# Tuning a minibinder against an acyl carrier protein

Our starting design is a helical minibinder of 80 residues, set against an acyl carrier protein from Acidobacteriota. Every structure and outcome here is a model prediction, and experiments might disagree.

Target: MLFRRYSVSTEEIQQRCIQLIAEQKQILPEAITPATTFNELNVDSLDRVTLAFDVEEIYGIAIPESSLATIHSVGDMAEGIEKAIAMKQADATHTAGEA

Starting design: SRRYEWRALFRAKNEEERREIYRRFANKLNEIKKKHNLRLEYVLSRKELGVAYEALKKVYADNLPEELERDLDELFKEFQ

A model of the two together, with the target as the first chain:
Amino acid sequence: MLFRRYSVSTEEIQQRCIQLIAEQKQILPEAITPATTFNELNVDSLDRVTLAFDVEEIYGIAIPESSLATIHSVGDMAEGIEKAIAMKQADATHTAGEA
Amino acid sequence: SRRYEWRALFRAKNEEERREIYRRFANKLNEIKKKHNLRLEYVLSRKELGVAYEALKKVYADNLPEELERDLDELFKEFQ
């Protein structure tokens, strides 16, 4: 079952974040890297909330409010998503029908 | 200028329903932000979205542009 543990790579998550931000802020994706900060991109608090909801819908995850406050870069965003996916996968193995 | 009640939020039965209310509100508020070329410098938690109106009034020293005020009033009315 190795492929289930590695279905989404860090790089894929980073590229998805870049595309979401590019669409939201109308910035060329080429201008965005994982090291790019939200301040450099003019991402404000509402942008962060909106991006979090988009990510939750795409990946079927829940992003904690504390994560919104700590995310400063595109890479931070991707890392938070990766952690949330890992938590969802752990929950899925737990719910495998054991009563 | 008046305070709005979040009746939909008070009637939410669980965190999932509450999250969906905040999501819909946030998306609509972001469209208003884009339309009016605004920037919200607040540190917003999702449950603090309801104070965005008062935050904008502070930015404009209570002189909100008429079209912006109308858009905000319509948005908040939807979630009463």
């Amino acid at each position: 079952m190795l492929f289930r543990r590695y279905s989404v790579s860090t790089e894929e998550i980073q590229q998805r974040c870049i595309q979401l931000i590019a669409e939201q802020k109308q910035i060329l994706p080429e201008a965005i890297t994982p090291a790019t900060t939200f301040n450099e991109l003019n991402v404000d608090s509402l942008d962060r909330v909106t991006l979090a909801f988009d990510v939750e819908e795409i990946y079927g995850i829940a992003i904690p409010e504390s994560s919104l406050a700590t995310i400063h870069s595109v890479g931070d965003m991707a890392e938070g998503i990766e952690k949330a996916i890992a938590m969802k996968q752990a929950d899925a193995t737990h719910t495998a029908g054991e009563a | 200028s008046r305070r709005y009640e979040w009746r939909a939020l008070f009637r939410a039965k669980n965190e999932e329903e509450r999250r969906e209310i905040y999501r819909r509100f946030a998306n609509k508020l972001n469209e208003i932000k884009k339309k009016h070329n605004l920037r919200l410098e607040y540190v917003l938690s999702r449950k603090e979205l309801g104070v965005a109106y008062e935050a904008l009034k502070k930015v404009y020293a209570d002189n909100l542009p008429e079209e912006l005020e109308r858009d905000l009033d319509e948005l908040f009315k939807e979630f009463q």

The binder's second helix lies across two hydrophobic target residues: R19, Y22, R23 and A26 rest on the target's F53, while L29 and N30 rest on its L46. At the end of that helix, K33 pairs with the target's D44 and D47. The following binder loop runs past the target's N42, D44 and S45, then extends R46 toward the target's E56 and E65.

Each variant is built on the best design so far, the baseline, and compared with it. Substitutions always refer to the binder.

## The second helix and the loop beyond it

Problem: Loop residue L44 only grazes the target's S45. Is L44I a help, a hindrance or neither for binding?

Solution: Neither, the model predicts, so the baseline stays. Isoleucine settles against the target's S45 and the binder's N30 reaches the target's T50, but the added contact brings no clear benefit.

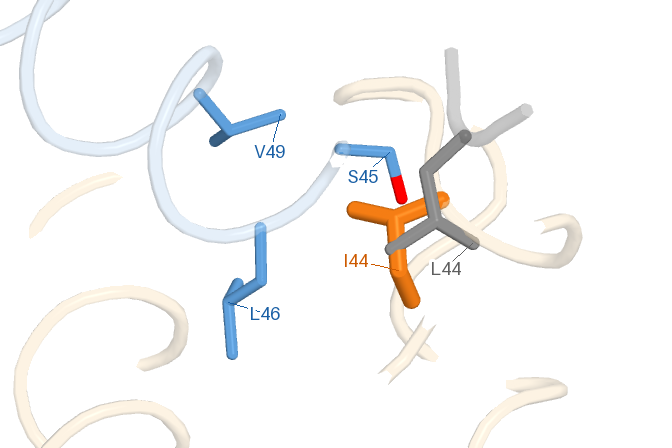
L44I beside the target's S45, L46 and V49, with the old side chain gray, the new one orange and target residues blue. Each close-up shows one of several predicted models, with close polar atoms joined by dashes; the description keeps to bonds found in a majority of the models.

Problem: N30, K33 and L40 all touch the target's L46. K33 also makes its salt bridges, and L40's backbone hydrogen-bonds to the target's D44 and S45. Is a variant with N30H, K33R and L40F better, worse or the same?

Solution: Far worse in prediction, with no dependable placement on the target. Three larger side chains may crowd the target's L46, though none can be singled out.

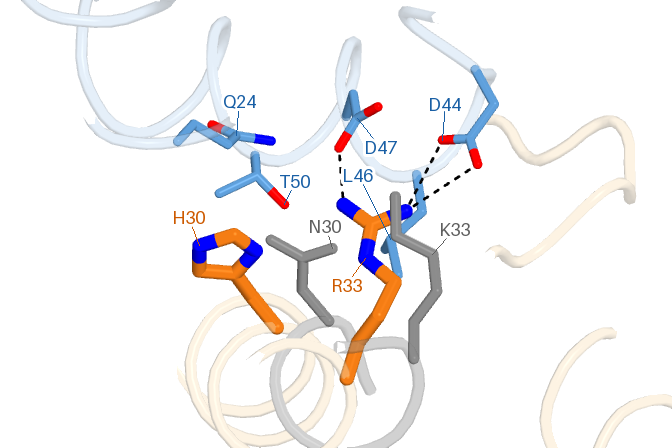
K33R and N30H with the target's Q24, D44, L46, D47 and T50.

Problem: R23 and A26 lie against the target's F53, and L40 against its L46. Where does a variant with R23N, A26K and L40M stand?

Solution: Well behind the baseline in predicted binding, and its position is uncertain. Shortening one neighbor of the target's F53 while lengthening another could spoil the fit, but the methionine may contribute too.

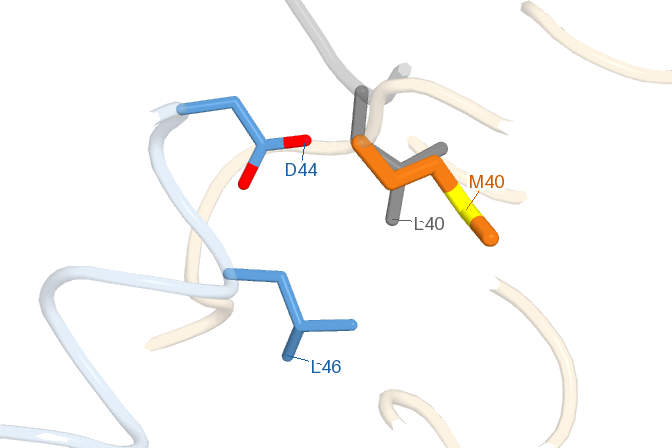
L40M near the target's D44 and L46, with the variant overlaid on the baseline's pose.

Problem: K33 bridges the target's D44 and D47, while E54 and K77 make no lasting target contact. What should we expect from K33R, E54D and K77R?

Solution: Probably diminished binding, as the model finds no convincing pose. All three substitutions preserve charge, so charge alone seems insufficient. K33R is the natural suspect because it sits at the interface, but it is never tested alone.

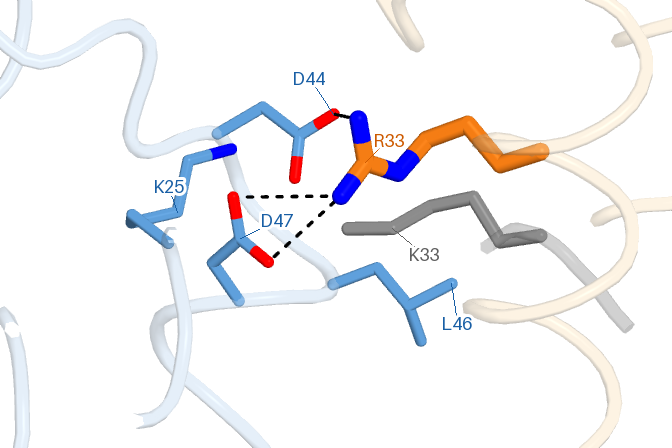
K33R among the target's K25, D44, L46 and D47.

Problem: Loop residue R39 hydrogen-bonds to the target's N42 and leans on its D44. If we make R39E, do we lose affinity?

Solution: Yes, predicted affinity falls. Glutamate drops the hydrogen bond and merely brushes the target's D44, against which K33 also stops packing. A new bond from N30 to the target's Q24 does not compensate. A negative charge probably sits poorly beside this aspartate.

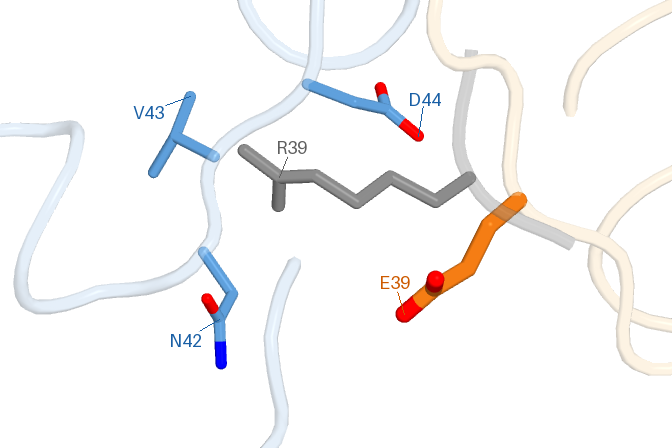
R39E near the target's N42, V43 and D44.

## Where the loop meets the target's E56 and E65

Problem: A26 touches the target's F53, and Y42 skims its S45. R46 lies against the target's V49, F53 and E65, forms salt bridges with its E56 and E65, and hydrogen-bonds to its I63 backbone. Do A26Q, Y42P and R46N together help, hinder or do neither?

Solution: They are a large predicted hindrance, leaving no reliable pose. Asparagine has neither arginine's reach nor its charge, although the loop proline or the bulkier glutamine could also be responsible.

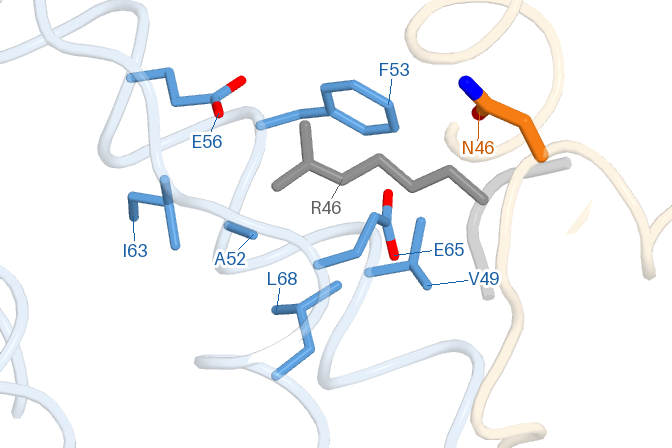
R46N overlaid on the baseline's pose, with the target's V49, A52, F53, E56, I63, E65 and L68.

Problem: E41 brushes the target's S45, R46 pairs with the target's two glutamates, and L49 in the third helix rests on the target's V49. Is the E41D, R46F and L49I variant better, worse or the same?

Solution: Worse, by prediction. Phenylalanine keeps contact with the target's F53 and a backbone hydrogen bond to its E65, but both salt bridges vanish. D41 brings negative charge near the target's D44, and I49 loses touch with the target. Each could plausibly cost something.

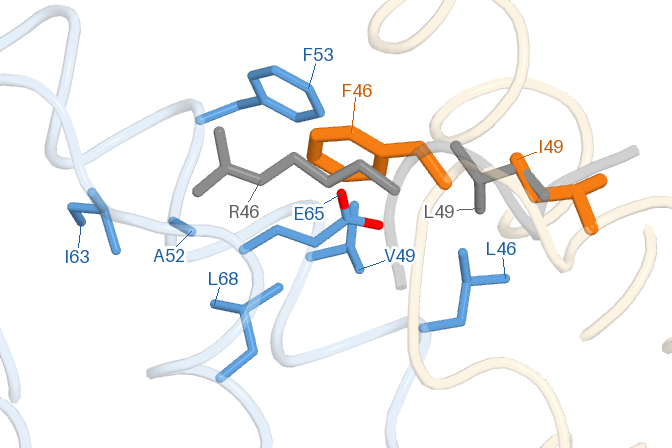
R46F and L49I with the target's L46, V49, A52, F53, I63, E65 and L68.

## The loop along the target's D44 and S45

Problem: L44 makes only glancing contact with the target's S45. Where does L44V stand against the baseline?

Solution: Ahead in predicted binding, and it becomes the baseline. Valine nestles against the target's S45 and bonds to it through the backbone, while N30 gains a hydrogen bond to the target's D47. Isoleucine also packed here without benefit, so valine's smaller size may be what lets these bonds form.

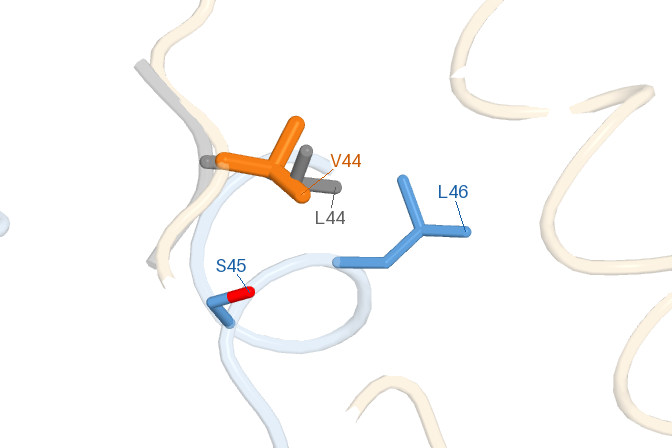
L44V beside the target's S45 and L46.

Problem: Loop residue L38 has no consistent contact with the target. What is the expected outcome of L38I?

Solution: Probably improved binding, so we carry it forward with L44V. Isoleucine just grazes the target's D44, too little to explain the gain. Its branching near the backbone might help shape the loop.

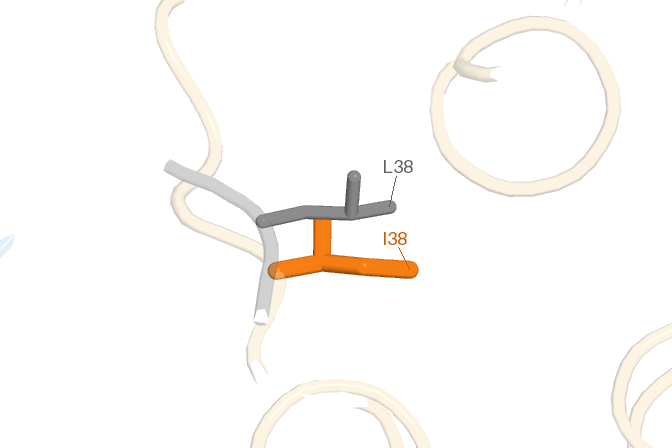
L38I, with no target residue close enough to draw.

## The third helix and the surface around the target's L46

Problem: In this baseline, L49 lightly touches the target's L46 and V49. Does L49M cost affinity?

Solution: Yes, predicted affinity falls sharply. Methionine brushes only the target's V49. The binder's V44 stops packing on the target's S45 and K33 approaches the target's like-charged K25, although Y22 sits more firmly on the target's F53. These scattered shifts suggest that leucine helps position the binder.

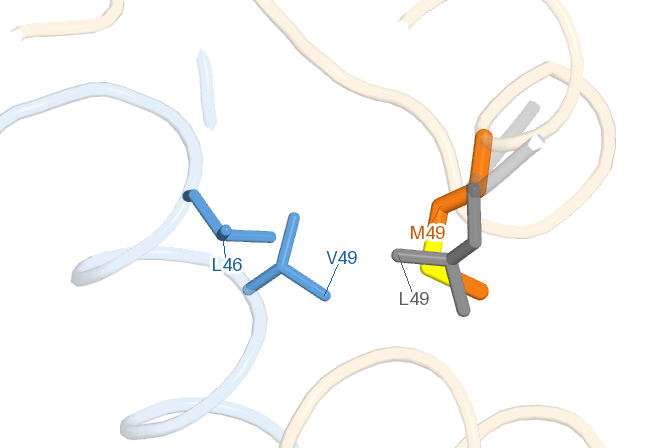
L49M near the target's L46 and V49.

Problem: The binder's Y53, in the third helix, makes no sustained target contact. Is Y53H a help, a hindrance or neither?

Solution: A major hindrance, the model says. Histidine does not engage the target either, and Y22 gains packing on the target's F53, so the contacts do not explain the loss. Tyrosine may support the binder's own fold.

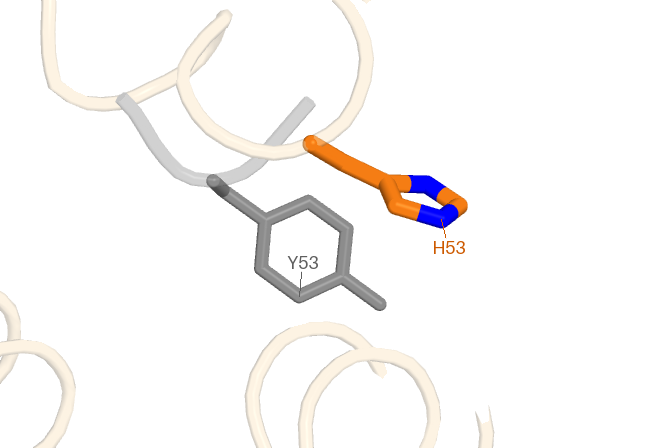
The binder's Y53H, with no target residue near enough to show.

Problem: L29, in the second helix, sits against the target's L46. Is L29F better, worse or the same?

Solution: Much worse in prediction, with no trustworthy pose. The side chain is still hydrophobic, so shape is the likely issue: a rigid ring may not fit where leucine does.

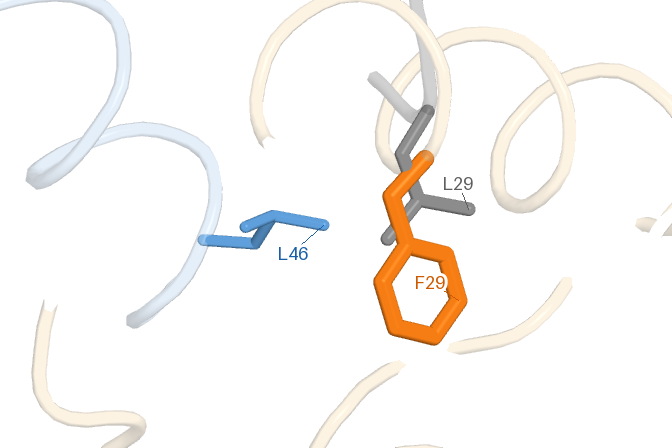
L29F next to the target's L46.

## The edges of the interface and the target's F53

Problem: Y42 now hydrogen-bonds through its backbone to the target's S45, while the binder's E41 and L56 have no regular target contact. Where does a variant with E41D, Y42E and L56I stand?

Solution: Behind the baseline in predicted binding. E42 keeps the backbone bond, D41 skims the target's S45, and I56 stays clear. The contacts reveal little, though extra negative charge may be unwelcome near an acidic surface.

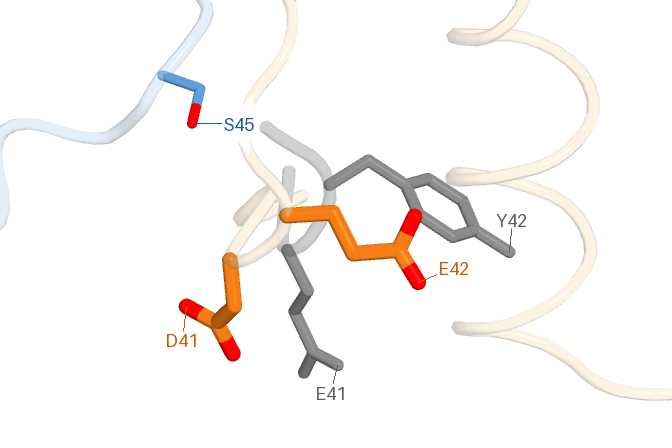
Y42E and E41D near the target's S45.

Problem: Y22 only brushes the target's F53 in this baseline, and E5 and N37 do not engage the target. What should we expect from E5D, Y22L and N37G?

Solution: Probably improved binding, and all three join the baseline. L22 lies against the target's F53, a sensible pairing of aliphatic and aromatic surfaces. D5 and G37 stay off the target, but glycine could ease the turn out of the second helix, so the credit cannot be assigned.

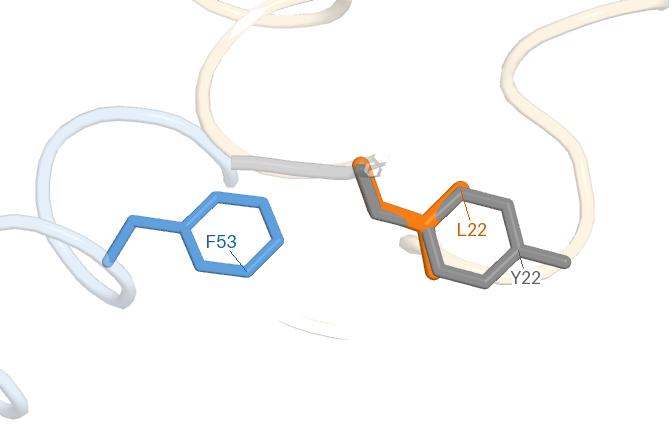
Y22L beside the target's F53.

Problem: The binder's K34 grazes the target's Q24, its V43 the target's S45, and its L49 the target's L46 and V49. Do we lose affinity with K34L, V43A and L49N?

Solution: Yes, the predicted drop is large. L34 and A43 keep their faint contacts, but N49 has none. A26 leaves the target's F53, N30 loses the target's D47 and T50, and K33 nears the target's K25. The binder's V44 and S45 newly reach the target's V49 and E65, respectively. The binder appears to shift, perhaps through losing L49, though the other substitutions may matter.

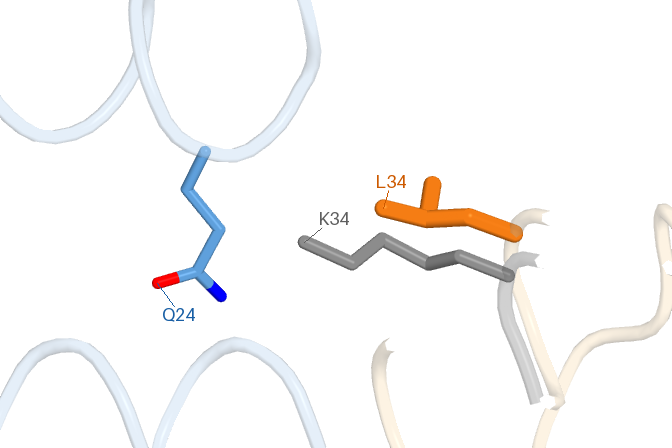
K34L near the target's Q24.

Problem: R39 now bonds to the backbone of the target's N42 and rests on both that residue and the target's D44. Does R39K help, hinder or do neither?

Solution: Neither, really, in the prediction, so arginine stays. Lysine still touches and hydrogen-bonds to the target's N42, while giving up packing on its D44. Set beside R39E, this suggests that positive charge matters more here than exact shape.

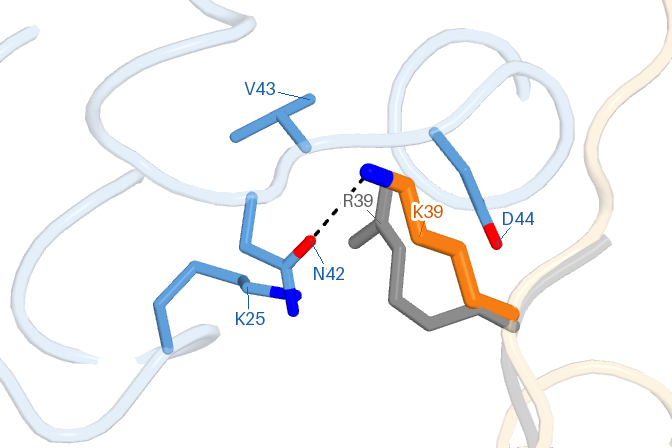
R39K with the target's K25, N42, V43 and D44.

## The second helix over the target's F53 and L46

Problem: R23 lies along the target's F53. Is R23L better, worse or the same?

Solution: Far worse, according to the model. Leucine still meets the ring, so the contacts alone offer no explanation. Arginine may be valuable for its length, or for a positive charge that suits both the aromatic face and the target's nearby E57.

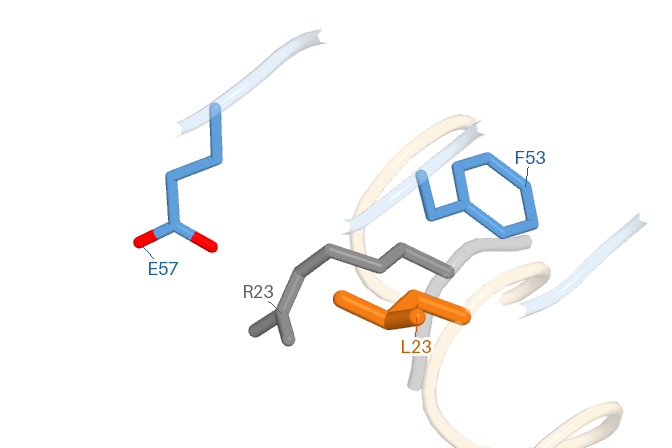
R23L near the target's F53 and E57.

Problem: L29 rests on the target's L46. Where does L29V stand against the baseline?

Solution: Far behind in predicted binding, even though valine keeps the contact. It is shorter and less suited to a helix than leucine. Since phenylalanine also fares badly, this position seems to need leucine's particular size and shape.

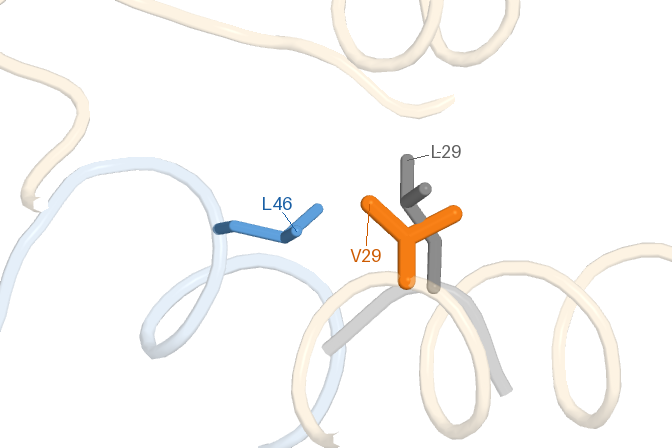
L29V next to the target's L46.

## What this target wants from a binder

The best design carries E5D, Y22L, N37G, L38I and L44V. It is predicted to bind far better than the start, with a confidently modelled interface.

Final design: SRRYDWRALFRAKNEEERREILRRFANKLNEIKKKHGIRLEYVVSRKELGVAYEALKKVYADNLPEELERDLDELFKEFQ

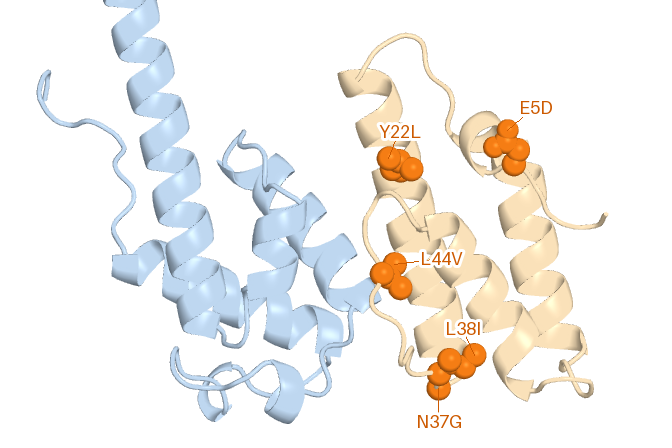
The final complex, with the target pale blue, the binder pale orange and side chains that differ from the start as orange spheres.

The predictions favor a helix that covers the target's two hydrophobic landmarks. The binder's R19, L22, R23 and A26 surround the target's F53, with arginine strongly preferred to leucine at 23. L29, N30 and L40 cover the target's L46, and N30 also hydrogen-bonds to its D47 and T50.

Around these, the predictions favor positive side chains: K33 for the target's D44 and D47, arginine or lysine at 39 by its N42, and R46 for its E56 and E65. The evidence for K33 and R46 comes from contacts and combined substitutions only. The binder's loop does best with isoleucine at 38 and a compact valine at 44, with the backbones of L40, Y42 and V44 bonding to the target's D44 and S45.

The predictions argue against adding negative charge to that loop, resizing L29, or treating the binder's L49 and Y53 as spare positions. Those last two touch the target little or not at all, yet a single substitution at either sharply lowers predicted binding.